# Nanobody substitutions against an acyl carrier protein

The target was an acyl carrier protein from Actinomycetes. Its site was a largely helical surface where exposed hydrophobic side chains lay among acidic ones.

Target sequence: MNVHQATALFRRVLENPEVTAESDFFDAGGDSLLATRVLSAVARDHGVELTFEDFLLAPTPATLAGAVSAGAVSGGAVSGGAVPTGAVSGGAVSAGAVSDGAVSGGPR

Starting nanobody (VHH): QVQLVESGGGLVQAGGSLRLSCAASGFTISNVVVRWYRQAPGKEREWVAAIDASGGRAYYADSVKGRFTISRDNAKNTVYLQMNSLKPEDTAVYYCNVMVLRGPLTLLNYWGQGTQVTVSA

Structure prediction before any mutation:
């Protein structure tokens, strides 16, 4: 998922053409039900299952695109390449624990 | 009776630093994602940073990346925003925000009252 795809997804779900790559989903009219639609679309179209907490951490199209790219196993390491790993899902991803596919110290 | 209180704002010259605090009462802040927003006069509120409920993951808007750092102190039930290399463009009221999902249909959304940050040229 790239930033343009994520922006288009936000605009469609929120029915809000004013959304930009930097717009916060919840400030732009989102709620928990609409967030579920975004996460379901990401899972369906990109095979990445993000939690609601993950979405709260990555609430803009730009950050969602990065989180989805990071969730694609080895490919995730490339998102935010200009800014080292920190640009991917917070860089703290399994810094002391498991790799991308597996939850690091993260219980259920 | 959930409450968020921001503090630490003030007047600072460009290039300076401030540390904002978001103190929570009525719930344990370490269990939730905490987010910082800001609103400049005449502009829409914008997301600035977020920190993971379990700790270890933090995210930043491009406009503040490398200058701002979000952190938490669980012993004080408080989250911080360290703002370095401040610019006049950072002038805004800064708010902390917490969302709590109580069920699939119930999203509780808490905002603080805000703290003013003014960066002079």
């Amino acid at each position: 998922m790239n930033v343009h795809q994520a922006t288009a997804l936000f605009r469609r779900v929120l029915e809000n053409p004013e959304v930009t790559a930097e717009s916060d989903f919840f400030d732009a009219g989102g709620d928990s039900l609409l967030a579920t639609r975004v996460l379901s679309a990401v899972a369906r179209d990109h095979g990445v299952e993000l939690t609601f907490e993950d979405f709260l951490l990555a609430p803009t199209p730009a950050t969602l695109a990065g989180a989805v790219s990071a969730g694609a196993v080895s490919g995730g390491a490339v998102s935010g390449g200009a800014v080292p790993t920190g640009a991917v899902s917070g860089g703290a991803v399994s810094a002391g624990a498991v790799s991308d596919g597996a939850v690091s110290g993260g219980p259920r | 009776q959930v409450q968020l209180v921001e503090s630490g704002g003030g007047l600072v010259q460009a290039g300076g630093s401030l540390r904002l605090s978001c103190a929570a009462s009525g719930f344990t802040i370490s269990n939730v994602v905490v987010r910082w927003y800001r609103q400049a006069p005449g502009k829409e509120r914008e997301w600035v940073a977020a920190i993971d409920a379990s700790g270890g993951r933090a995210y930043y808007a491009d406009s503040v990346k490398g200058r701002f750092t979000i952190s938490r102190d669980n012993a004080k039930n408080t989250v911080y925003l360290q703002m370095n290399s401040l610019k006049p463009e950072d002038t805004a009221v800064y708010y902390c925000n917490v969302m709590v999902l109580r069920g699939p249909l119930t999203l509780l959304n808490y905002w603080g009252q805000g703290t003013q940050v003014t960066v002079s040229a």

All structures and binding effects here were computed rather than measured, and may be mistaken. Numbering is sequential along each chain and follows no antibody scheme.

In the starting model, binder V33, A50, D52 and Y59 gathered around target L57, while CDR3 covered target F26, L33 and F52. Binder R35, R45 and R57 formed salt bridges with target D24, D27 and D54, respectively. Each mutant was made from and compared with the reference, the best design up to that point.

1. V to F at position 33 and R to M at position 35, both in CDR1, ranked far worse. V33 had rested against target E53, L56 and L57, and R35 had paired with target D24. The mutant could not be placed reliably. Crowding by the ring or loss of the charge could have been responsible.

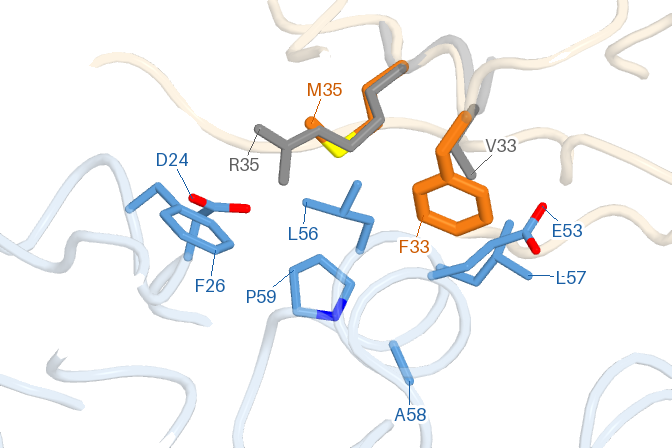
V to F at 33 and R to M at 35 near target D24, E53, L56 and L57, with old side chains gray, new ones orange and target residues blue. These views use one predicted model apiece and draw its polar contacts as dashes; the text counts only contacts that most of the models share.

2. With V to Y at position 32 and V to M at position 34 in CDR1, plus P to G at position 104 in CDR3, predicted affinity increased. The pose shifted, and backbone hydrogen bonds from binder P104 to target S32 and binder A53 to target E53 disappeared. None of the new residues touched the target consistently, so the contacts did not explain the gain. This mutant became the reference.

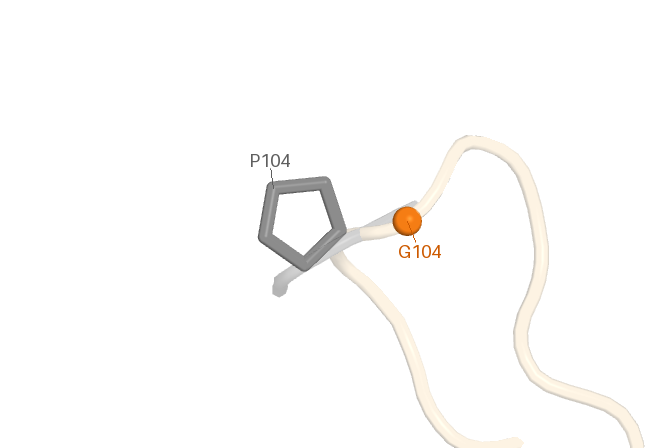
P to G at 104, with no target residue close enough to draw.

3. L to F at position 107 in CDR3 was predicted to bind worse. Leucine had lain against target F26 and F52; phenylalanine kept F52 but exchanged F26 for V93. The binder moved, separating its R35 from target D24 and its M99 from target L56. The larger ring may have displaced it.

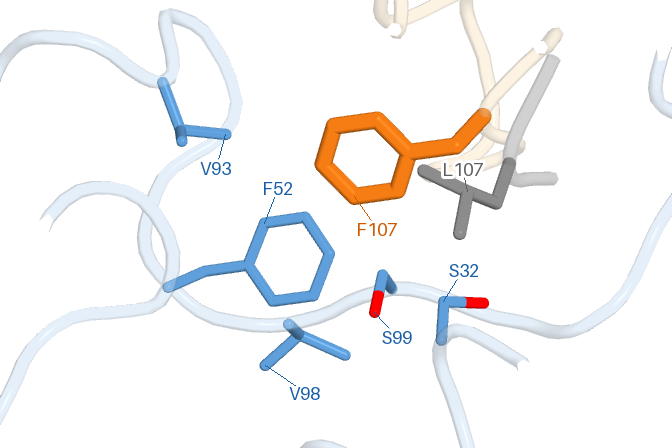
L to F at 107, with target S32, F52 and V93.

4. Three CDR2 substitutions, A to M at position 50, I to F at position 51 and Y to L at position 59, gave far lower predicted affinity. All three original residues had touched target L57, I51 only marginally. No dependable pose emerged, possibly because the close fit around that leucine was disrupted.

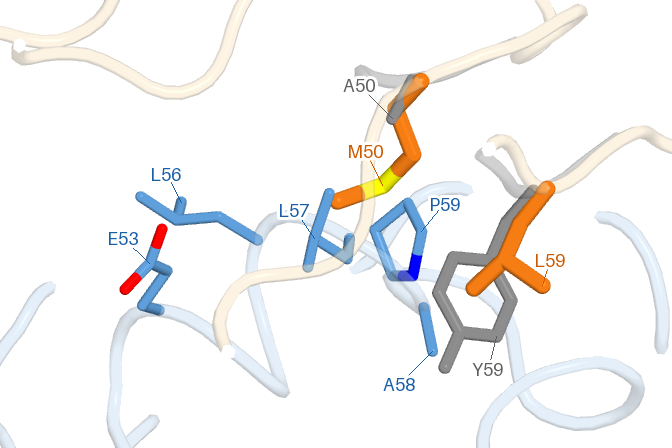
A to M at 50 and Y to L at 59, with target L56, L57 and P59.

5. I to W at position 51 with A to L at position 53, both in CDR2, ranked far worse. Binder I51 had only grazed target L57, and binder A53 target E53. The enlarged side chains left the binding mode uncertain, perhaps because the added bulk distorted the loop.

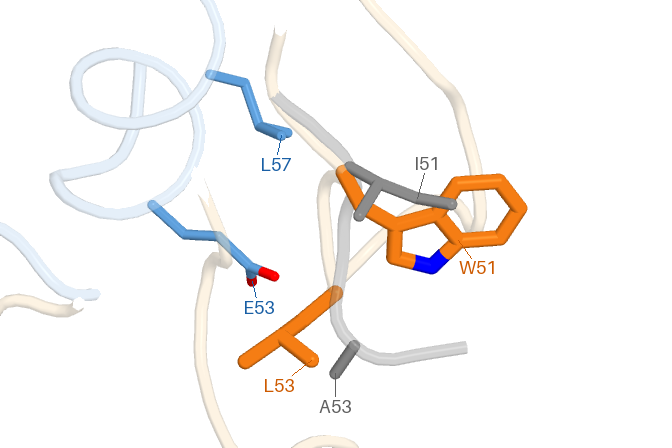
I to W at 51 and A to L at 53, with target E53 and L57.

6. Combining V to A at position 33 in CDR1 with R to Q at position 57 and Y to Q at position 59 in CDR2 decreased predicted affinity. In a shifted pose, alanine scarcely reached target E53 and L57, and binder Q57 lacked the salt bridge to target D54. Binder Q59 still leaned on target L57. Both looser packing and the missing charge were plausible causes.

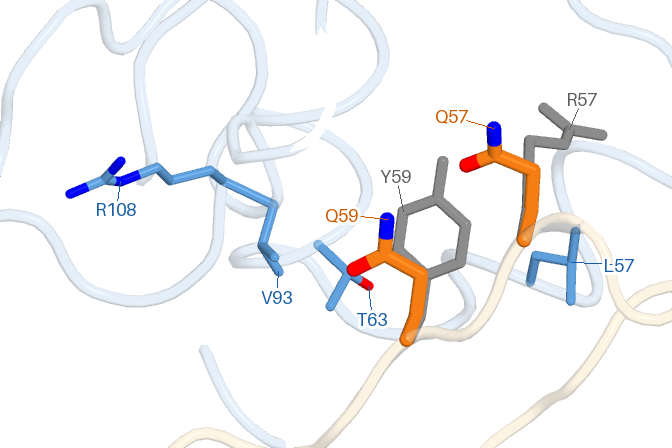
R to Q at 57 and Y to Q at 59, with target L57 and T63.

7. V to A at position 33, this time with Y to D at position 59, was predicted to bind far worse. Both original residues had helped enclose target L57, and the mutant had no reliable pose. Aspartate probably suited neither that leucine nor its acidic surroundings, although its effect was not isolated.

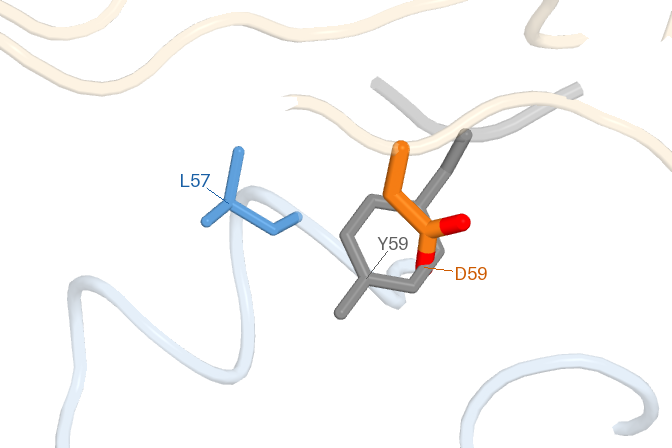
Y to D at 59, beside target L57.

8. V to T at position 33 left predicted affinity about the same. Threonine, similar to valine in size and branching, kept contact with target L56 and L57 and hydrogen-bonded to target E53, though in a different pose. The new bond brought no net gain, and valine was retained.

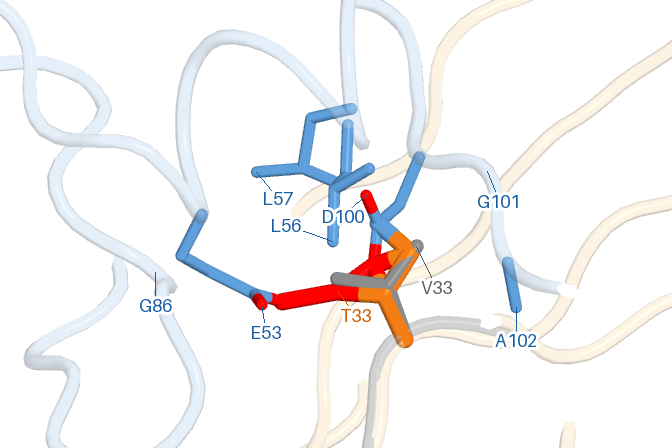
V to T at 33, with target E53, L56 and L57.

9. D to E at position 52 in CDR2 with L to R at position 105 in CDR3 ranked far worse. D52 had sat against target L57, whereas L105 had just brushed target S32. The mutant's placement was uncertain. Glutamate preserved the charge, so its extra length or the new arginine may have been at fault.

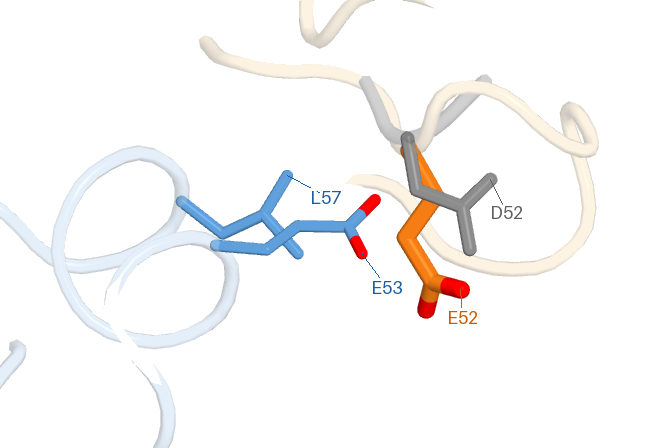
D to E at 52, with target E53 and L57.

10. For D to I at position 52 alone, predicted affinity was far lower. A hydrophobic side chain might seem a natural partner for target L57, yet no trustworthy pose remained. Aspartate's short, polar side chain may have supported the shape of CDR2 as well as touching the target.

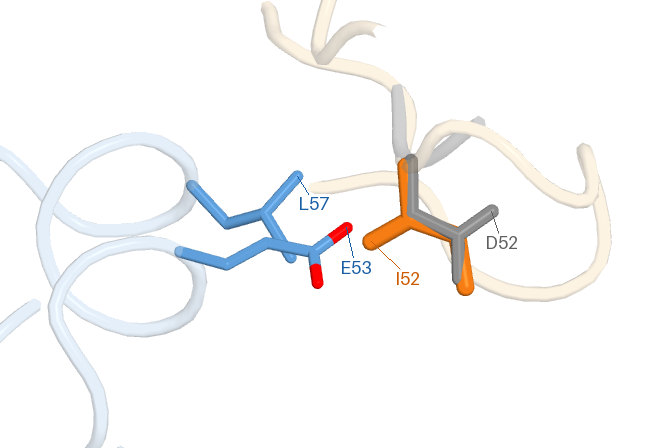
D to I at 52, with target E53 and L57.

11. V to E at position 33, D to G at position 52 and Y to I at position 59 were together predicted to bind far worse. Each replaced a neighbour of target L57, and the complex could not be modelled with confidence. One possible cause was a carboxylate placed against target L56 and L57, near the acidic target E53.

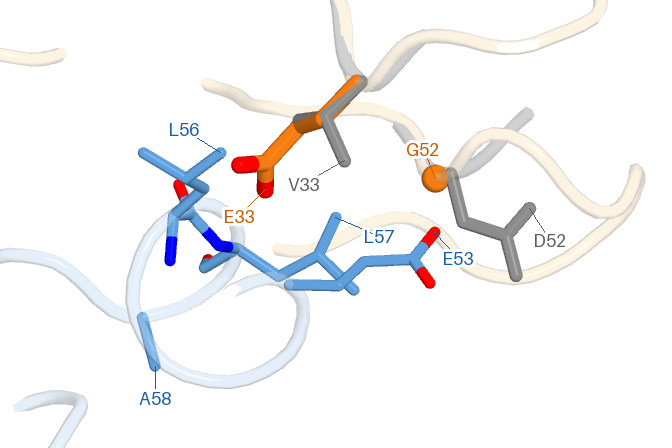
V to E at 33 and D to G at 52, with target E53, L56 and L57.

12. The mutant with A to V at position 50, Y to W at position 59 and L to Y at position 107 ranked far worse. The two CDR2 residues had met target L57, and binder L107 had met target F26 and F52. Every replacement was larger, suggesting crowding, but there was no reliable pose to confirm it.

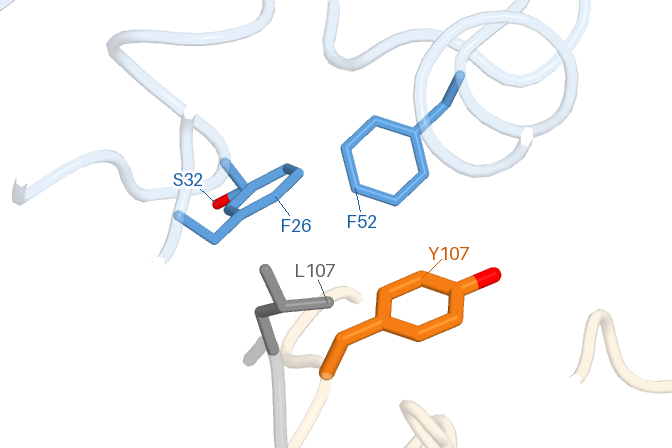
L to Y at 107, with target F26, S32 and F52.

13. A to E at position 53 in CDR2 was predicted to bind better. Alanine had made only glancing contact with target E53, and after a shift in pose the binder's new glutamate lay near that same residue. Like charges normally repel, so this contact did not account for the result. The substitution was carried forward.

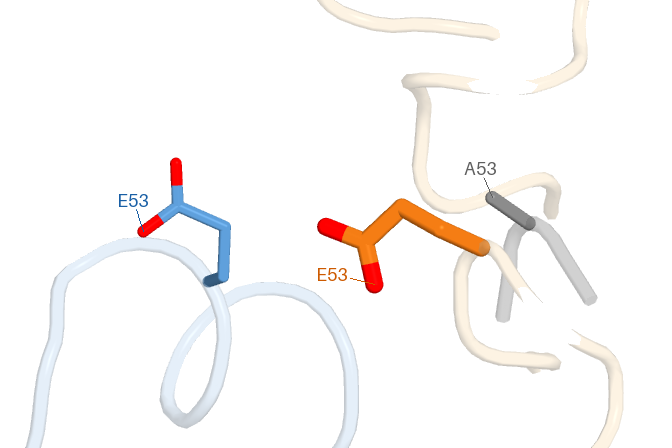
A to E at binder position 53, beside target E53.

14. R to L at position 102 and L to I at position 107, both in CDR3, gave higher predicted affinity. Position 102 had no persistent contact before or after. L107 had touched target F26, D31 and F52, whereas isoleucine touched F26 and S32. The pose shifted, and binder L105 gained a backbone hydrogen bond to target S32. The loop may have seated better, though neither substitution could be credited alone. Both entered the reference.

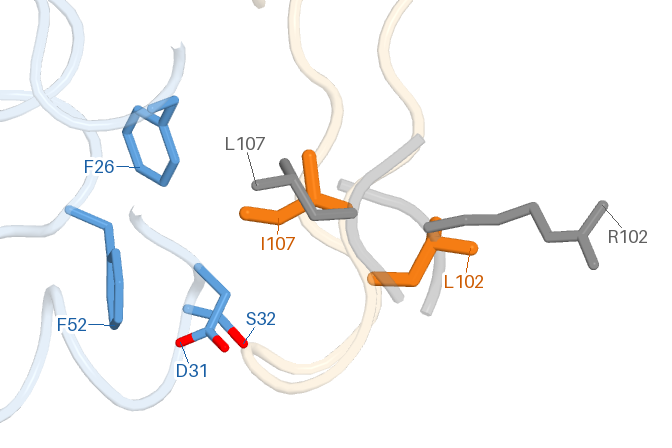
R to L at 102 and L to I at 107, with target F26, D31, S32 and F52.

15. After G to Y at position 104 in CDR3, predicted affinity decreased. Glycine had made no lasting contact, and tyrosine only skimmed target S32. The binder shifted, and its Y59 lost contact with target A58. The ring may have altered the loop while adding little packing.

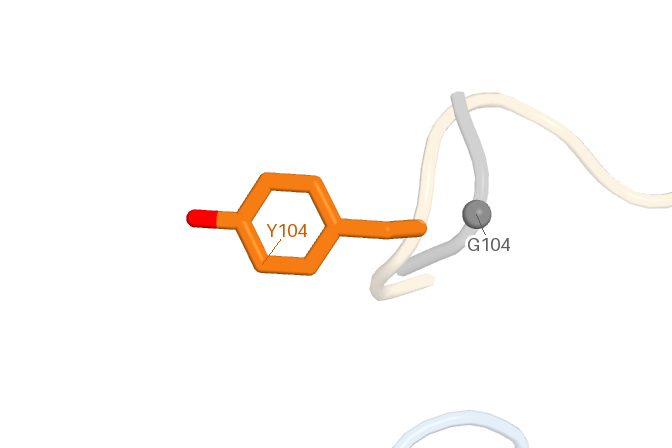
G to Y at 104, with no target residue close enough to draw.

16. N to D at position 109 in CDR3 ranked better. The substitution added a negative charge with little change in size, and the pose shifted. Neither residue engaged the target steadily, leaving the gain unexplained by contacts. This mutant became the reference.

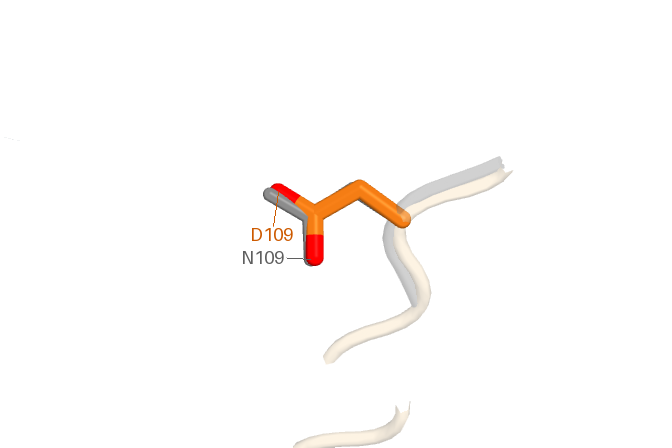
N to D at 109, with no target residue close enough to draw.

17. A to D at position 58 in CDR2 ranked about the same and was not kept. Alanine had touched target P107, while aspartate made no consistent contact in the shifted pose. That contact near the target's C terminus therefore seemed dispensable.

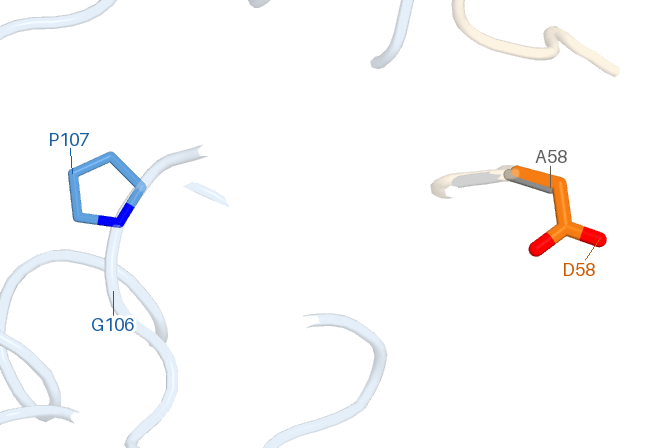
A to D at 58, with target G106 and P107.

18. G to Q at position 55 and G to N at position 56 in CDR2, with M to Y at position 99 in CDR3, gave far lower predicted affinity. The glycines had no stable target contacts, but M99 had lain against target F26 and L56. No convincing pose was found. A rigid ring may have fitted poorly there, or CDR2 may have needed its glycines to turn.

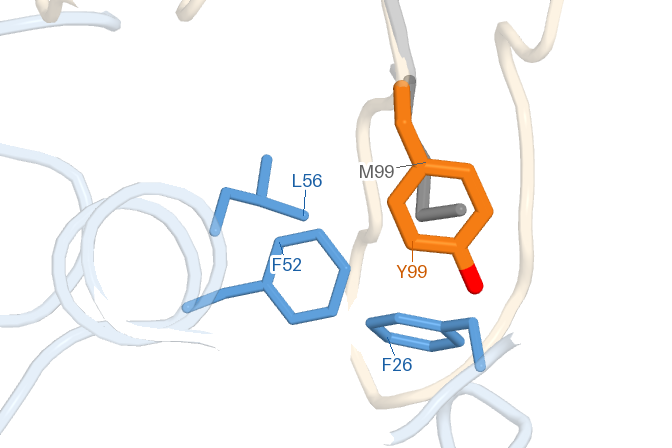
M to Y at 99, with target F26, F52 and L56.

The best design overall was mutant 16, which carried Y32, M34, E53, L102, G104, I107 and D109. It ranked far better than the starting nanobody, and its interface was predicted with confidence.

Final sequence: QVQLVESGGGLVQAGGSLRLSCAASGFTISNYVMRWYRQAPGKEREWVAAIDESGGRAYYADSVKGRFTISRDNAKNTVYLQMNSLKPEDTAVYYCNVMVLLGGLTILDYWGQGTQVTVSA

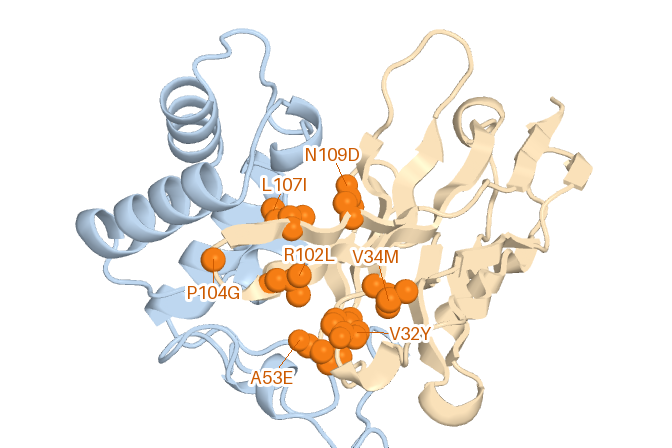
The final complex, with the target pale blue, the binder pale orange and side chains that differ from the start as orange spheres.

The predictions favored a close fit around target L57, made by compact binder V33 and A50, short, polar D52 and aromatic Y59. Threonine was tolerated at 33, whereas isoleucine was not at 52. Over target F26 and F52 they favored nonaromatic hydrophobic residues, binder M99, L101 and I107, with L105 covering target S32 and L33. Binder R35, R45 and R57 supplied positive charges for target D24, D27 and D54. In the framework, Y37 hydrogen-bonded to target D24 and W47 covered target P59, T60 and T63, although binder positions 37, 45, 47 and 101 were never varied.

The predicted gains came from mutants that preserved this core and changed mostly peripheral residues. The models argued against aromatic rings at binder positions 104 and 107. On the weaker evidence of combined substitutions, they also disfavored added bulk at 33, 50, 51 or 99, acidic residues at 33 or 59, and removal of the arginines at 35 or 57.